Substitutions in a minibinder against a bacterial regulatory protein

The target was a bacterial regulatory protein, or possibly one domain of it: MKLLHVGFSNSVAIDKIVAIITPETAVAKRLRDQGRENNNLIDCTMGRKLRSMVLTDSEFIFLSAMRPEALTQRLERPAASGEEEAVED

The starting minibinder had this sequence: SDEEEEIDPNSPKFKNIMKKFEETLGKGTKRFDLKALDGLSDEDKIKIIKALKKIYKDEKLRKFLRILLKVLKQ

Structure prediction before any mutation:
Amino acid sequence: MKLLHVGFSNSVAIDKIVAIITPETAVAKRLRDQGRENNNLIDCTMGRKLRSMVLTDSEFIFLSAMRPEALTQRLERPAASGEEEAVED
Amino acid sequence: SDEEEEIDPNSPKFKNIMKKFEETLGKGTKRFDLKALDGLSDEDKIKIIKALKKIYKDEKLRKFLRILLKVLKQ
Repeated sequence: MKLLHVGFSNSVAIDKIVAIITPETAVAKRLRDQGRENNNLIDCTMGRKLRSMVLTDSEFIFLSAMRPEALTQRLERPAASGEEEAVED
Repeated sequence: SDEEEEIDPNSPKFKNIMKKFEETLGKGTKRFDLKALDGLSDEDKIKIIKALKKIYKDEKLRKFLRILLKVLKQ
């Protein structure tokens, strides 16, 4: 699997992804402000609440309504075999 | 005594940020905890990010750190 779905019909090549971050931090806000000025924001939220920002190595930032946990879960191949007993809190 | 310079590599703040980045690298999740940077001055954020770039050689992490430096140095 080489693509990460970021909502609706939008997908991003995993090889292009450098980071997934939440939008509520000061640095995330600065990244959005800069991307807005440079027209590098791709809004994939379809008007729903912004929950994640996917940073790429091509300077584009994808805005997603999917939670960061959901996006990273798709990156963590569920083949963490044998450790299903690991408890999350 | 100037306050904007000193990130002590033995400080709990620096070690906690480093630990969170190491957890991301070990899990392959690409999710980074930037909340640990909130409350730091821009100068301290820059110092931490430069220190991380010096220690880690992973290409994706270095690209991420460059993106952060670019936005902080405007």

All structures and binding outcomes here came from computed models of the complex, not from measurements.

1. K30->I with D38->A gave a poorer predicted binder than the parent, meaning the best design so far, here the starting one. Binder loop residue 30 still packed on target I17 and L75 and kept its main-chain hydrogen bond with I20, but lost its bond to the I17 backbone. Alanine at 38 gave up the aspartate's contacts with target T25 and A26. Either loss could have mattered.

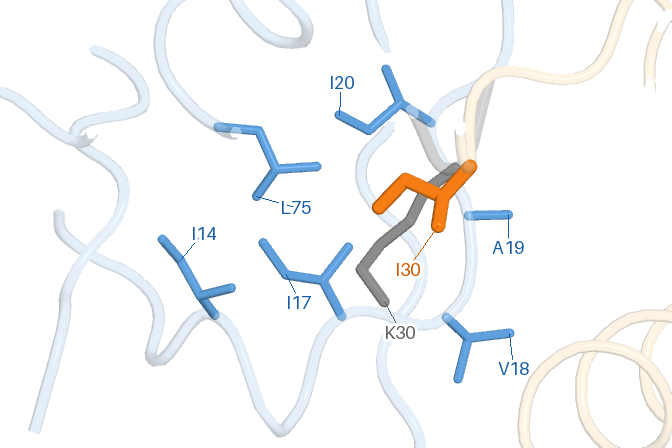
K30->I beside target I17, I20 and L75, with the old side chain gray, the new one orange and target residues blue. The close-ups each come from a single predicted structure, whose polar contacts are dashed; the text follows the consensus of the predictions, so the two can differ.

2. L68->D, in the binder's third helix, was predicted to be severely damaging. The leucine had only grazed target V27 and L31, yet with aspartate the binder could not be placed reliably. A charge was probably costly in these nonpolar surroundings, whether for the interface or for the binder's own fold.

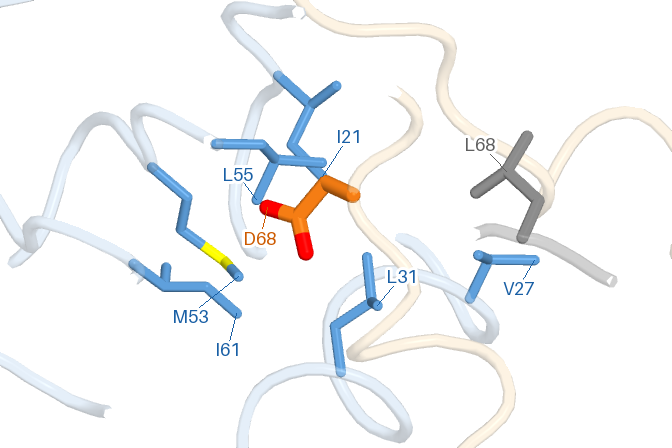
L68->D laid onto the parent's pose, near target I21, V27, L31 and L55.

3. K63->H left computed binding about level, and the parent was retained. The lysine, on the third helix, had rested against target V18 and D57, while histidine reached only D57. Its contact with V18 therefore seemed dispensable.

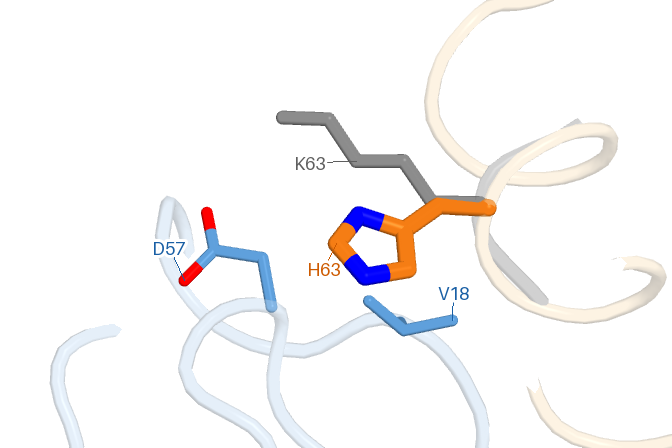
K63->H with target V18 and D57.

4. With F64->Q, computed binding went down sharply. The phenylalanine had reached from the third helix onto a hydrophobic patch formed by target V18, A19, I21 and L55, and glutamine yielded no dependable model of the complex. A polar amide was presumably a poor replacement for a broad ring covering that surface.

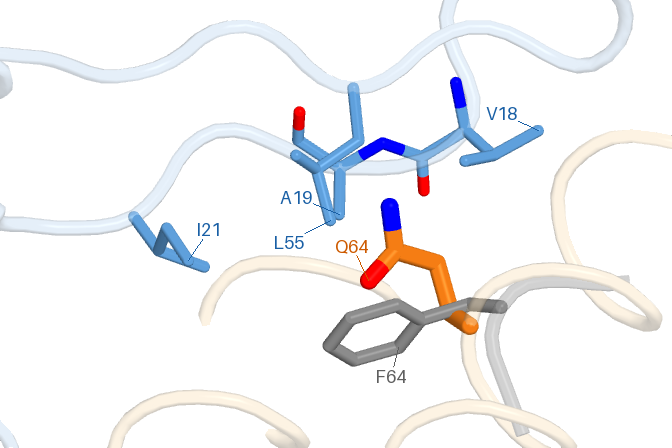
F64->Q laid onto the parent's pose, with target V18, A19, I21 and L55.

5. K50->N was predicted to be tolerated, though it offered no gain and was not kept. Neither residue made lasting contact with the target from this site on the second helix, which fitted the neutral result.

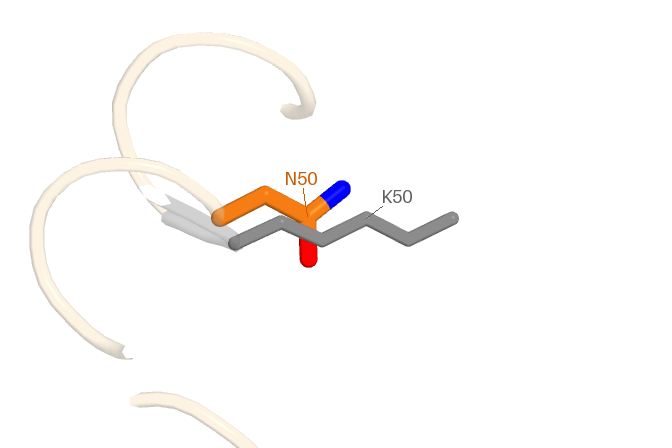
K50->N, with no target residue close enough to draw.

6. Together, I17->F and K30->Y made little difference to predicted binding, so the parent stayed. Binder position 17, in the first helix, lay outside the interface. Tyrosine at 30 preserved the packing on target I17 and L75 and the main-chain bond with I20. The hydrogen bond to the target I17 backbone now came from binder K60, which lost its salt bridge with target D57.

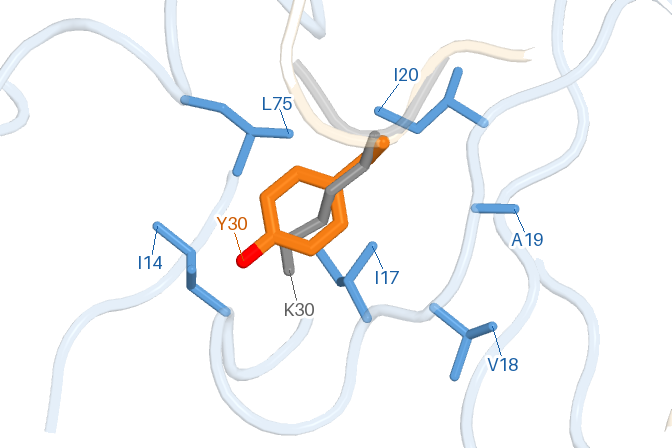
K30->Y among target I17, I20 and L75.

7. The K30->W design was expected to bind about as well as the parent and was set aside. Like tyrosine, tryptophan lay against target I17 and L75 and kept the backbone pairing with I20. The site evidently had room for a large ring and did not require a positive charge.

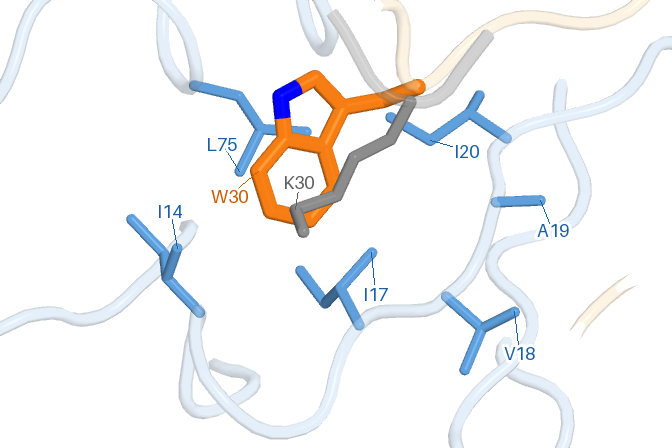
K30->W next to target I17, I20 and L75.

8. K70->R, on the third helix, was neutral for computed binding and was not adopted. Arginine formed a salt bridge with target E59 just as lysine had, so either positive side chain appeared to serve.

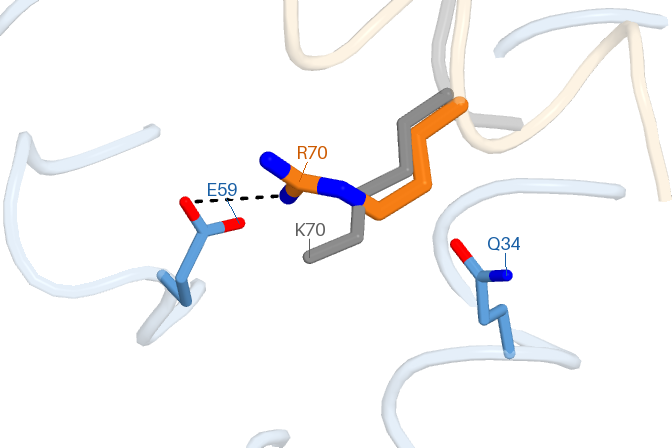
K70->R with target Q34 and E59.

9. Combining D38->F, K70->E and L72->I produced a much poorer predicted binder. Phenylalanine at 38 lost the loop's hold on target T25 and A26. Glutamate at 70 reversed the charge that had paired with target E59, and that salt bridge disappeared. A new backbone hydrogen bond from binder I72 to target R30 apparently did not compensate, although no single substitution could be blamed.

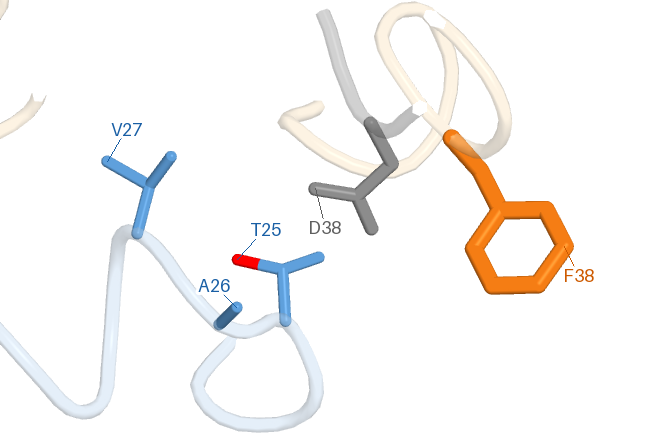
D38->F near target T25, A26 and V27.

10. F32->Y with Q74->N was predicted to be advantageous, and this design became the parent. Tyrosine kept the loop's packing on target A19 and added a backbone-to-backbone hydrogen bond with I20. That bond did not involve the new hydroxyl, which suggested that the loop had settled differently. At the binder's C-terminus, asparagine brushed target R30 and Q34, where glutamine had brushed only Q34. The added backbone pairing was a plausible cause, but neither substitution was tested alone.

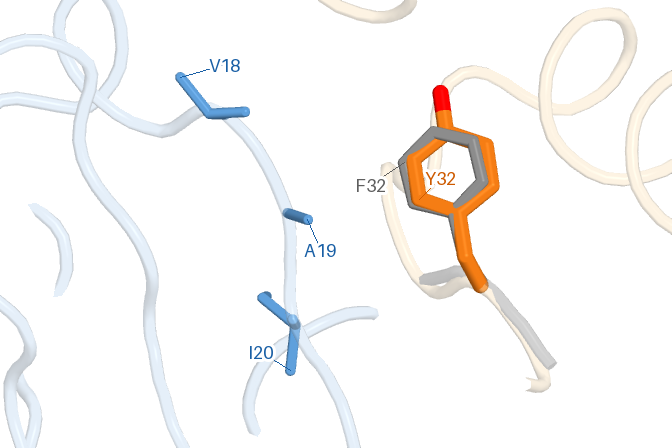
F32->Y alongside target V18, A19 and I20.

11. After D42->A and K63->A, computed binding went down. Alanine at 42 removed the second helix's salt bridge with target R30, while alanine at 63 still touched target V18 but no longer reached D57. Both removed a charge that had complemented the target, and their effects could not be separated.

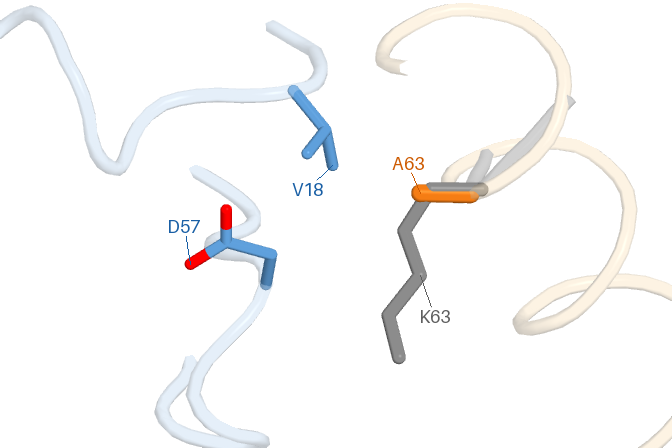
K63->A with target V18 and D57.

12. D38->A on its own was expected to give a weaker binder. The aspartate had leaned on target T25 and hydrogen-bonded to the backbone of A26, whereas alanine made no lasting contact. Binder K30 also slipped off target L75. Target A26 lay at the start of a helix, where exposed backbone NH groups suit a carboxylate, which probably explained the preference for aspartate.

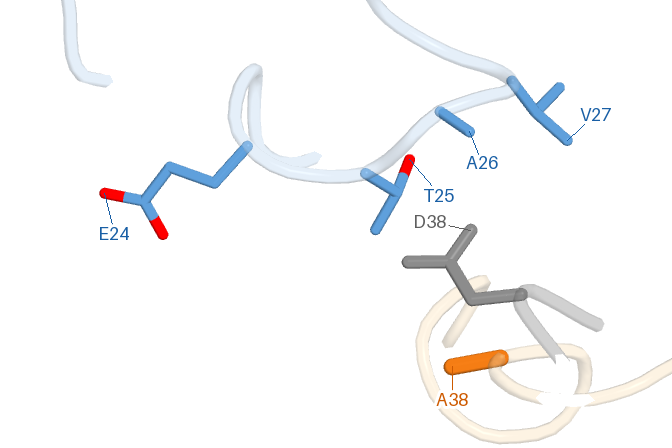
D38->A beside target E24, T25, A26 and V27.

13. F14->Y, K30->L and R31->H together made a better predicted binder, and all were carried forward. Leucine at 30 kept the packing on target I17 and L75 and the main-chain bond with I20. The lysine's hydrogen bonds to the backbone of target I14 and I17 passed to binder K60, which let go of target D15. Histidine at 31 stayed against target P68 and T72 without the arginine's salt bridge to E69, and binder position 14 remained off the interface. Leucine may have suited the nonpolar site while K60 satisfied the backbone, but the gain could be credited only to the combination.

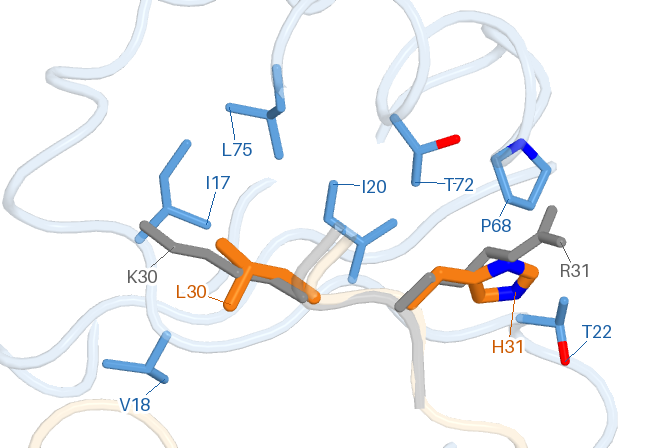
K30->L and R31->H with target I17, I20, P68, T72 and L75.

14. The set L30->I, K45->R and L72->Y was predicted to be highly damaging. Isoleucine at 30 touched more of the target, adding V18 and A19, and tyrosine at 72 settled on target V27. However, residue 45 on the second helix left V27 and put its positive charge near target R30, while binder V71 lost target Q34. Repulsion or crowding may have outweighed the extra packing, though the individual effects were unresolved.

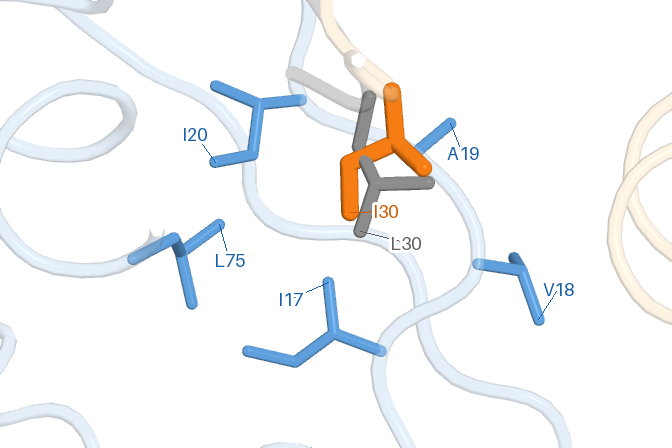
L30->I among target I17, V18, A19, I20 and L75.

15. L25->R lowered computed binding. Neither side chain engaged the target steadily from this position in the first helix, so the contacts did not explain the result. The leucine may have supported the binder's own fold.

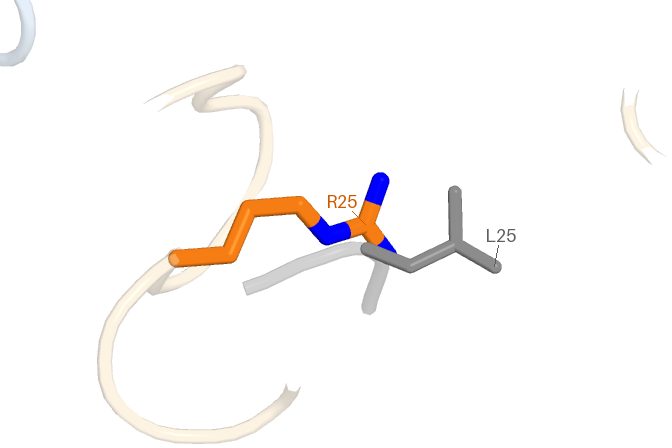
L25->R with the old binder laid onto the new pose and no target residue close enough to draw.

16. With K27->R, L34->R and D38->E, the design was expected to be a far weaker binder, and its placement on the target was uncertain. In the parent, binder K27 had only skimmed target E76, but L34 had covered target I21 and V27, and D38 had bonded to the target A26 backbone. Putting a charge on the hydrophobic patch was a likely problem, although the other substitutions could also have contributed.

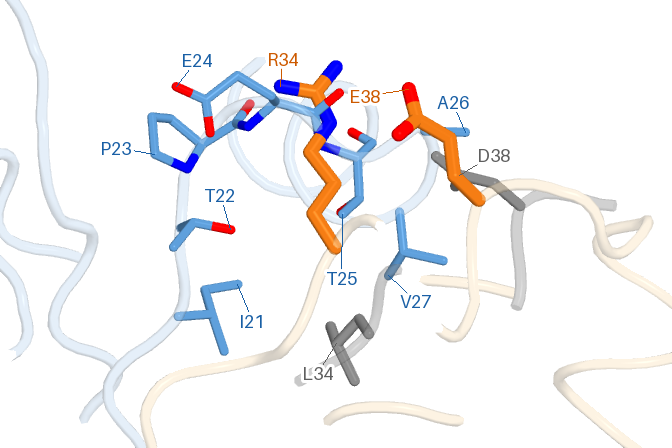
L34->R and D38->E laid onto the parent's pose, near target I21, T25, A26 and V27.

17. K35->S was predicted to be tolerated but did not displace the parent. Both lysine and serine made only glancing contact with target T25, suggesting that this loop side chain contributed little.

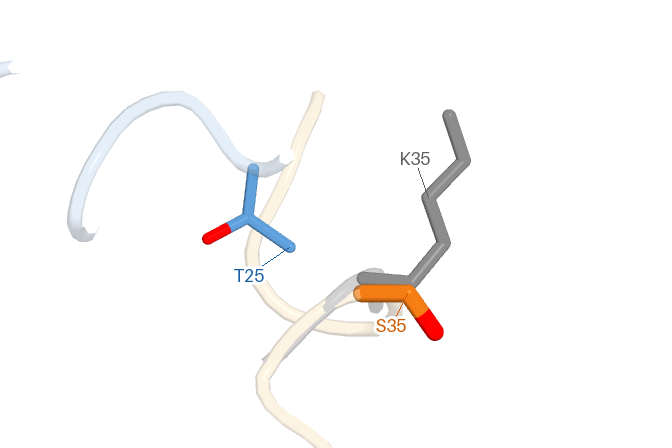
K35->S with target T25.

18. With K13->A, computed binding went up, and the design became the new parent. Neither residue had a steady target contact from the first helix, and elsewhere binder K63 merely stopped packing on target D57. The contacts offered no explanation, though alanine's preference for helices might have helped.

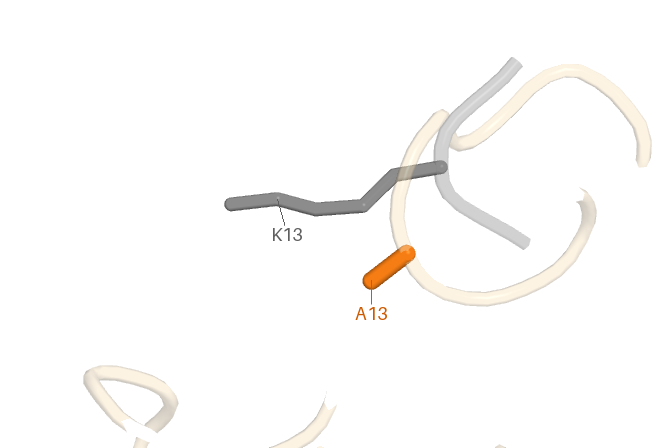
K13->A, with no target residue near enough to show.

19. D38->S paired with K60->L gave a poorer predicted binder. Serine only grazed target T25 and lacked the bond to A26. Leucine at 60, on the third helix, still lay on target V18 but could not make the lysine's hydrogen bonds to the backbone of I14 and I17. Binder F64 also lost contact with target V18. Either substitution might have caused the decline, since each removed a polar anchor.

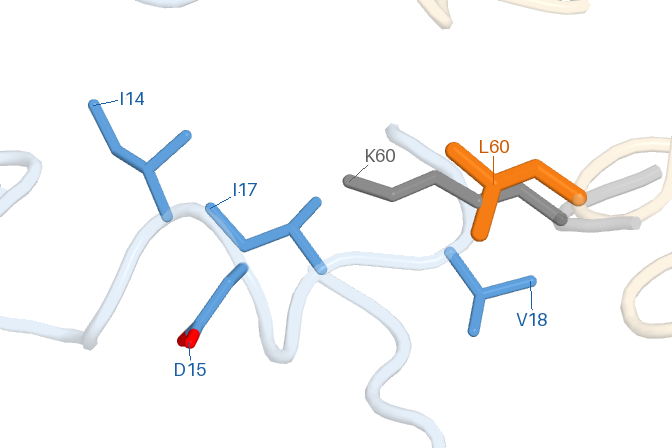
K60->L near target I14, D15, I17 and V18.

The best design overall was design 18, a far better predicted binder than the start, with a confidently modelled interface. It carried K13->A, F14->Y, K30->L, R31->H, F32->Y and Q74->N, giving this sequence: SDEEEEIDPNSPAYKNIMKKFEETLGKGTLHYDLKALDGLSDEDKIKIIKALKKIYKDEKLRKFLRILLKVLKN

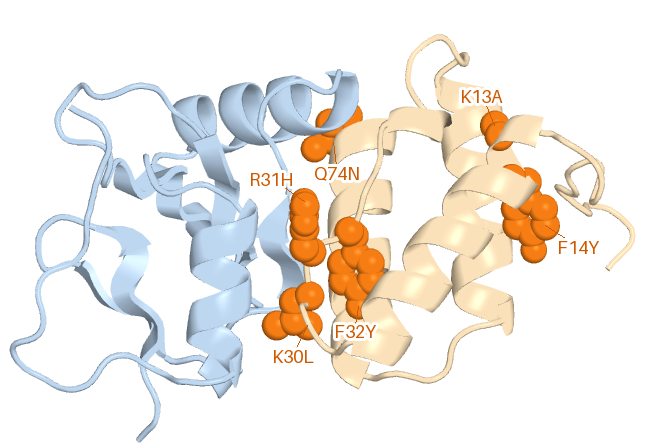
The whole final complex, with the target pale blue, the binder pale orange and side chains that differ from the start as orange spheres.

The predictions favored a binder that covered the target's hydrophobic surface and hydrogen-bonded to its exposed backbone. Binder F64 supplied a large nonpolar ring over target V18, A19, I21 and L55, with binder L34 and V71 extending that cover to target V27 and L31. Binder residues 30 and 32 paired their main chain with target I20. Leucine, histidine and tyrosine at 30 to 32 belonged to the favored combinations. Position 30 also accepted lysine or aromatic rings, while isoleucine there appeared only in poorer designs that carried other changes.

Around this center, the models favored aspartate at binder 38 for the target A26 backbone, and designs retaining lysine at 60 for the backbone of target I14 and I17. The best design also kept complementary charges, with binder D42, K63 and K70 facing target R30, D57 and E59, respectively, although histidine at 63 and arginine at 70 were tolerated. The predictions argued most directly against removing binder D38 or putting polar or charged residues in place of F64, L68 or L25, even though those leucines had little or no target contact. On the weaker evidence of combined substitutions, they also disfavored arginine at binder 34 or 45 and a negative charge at 70.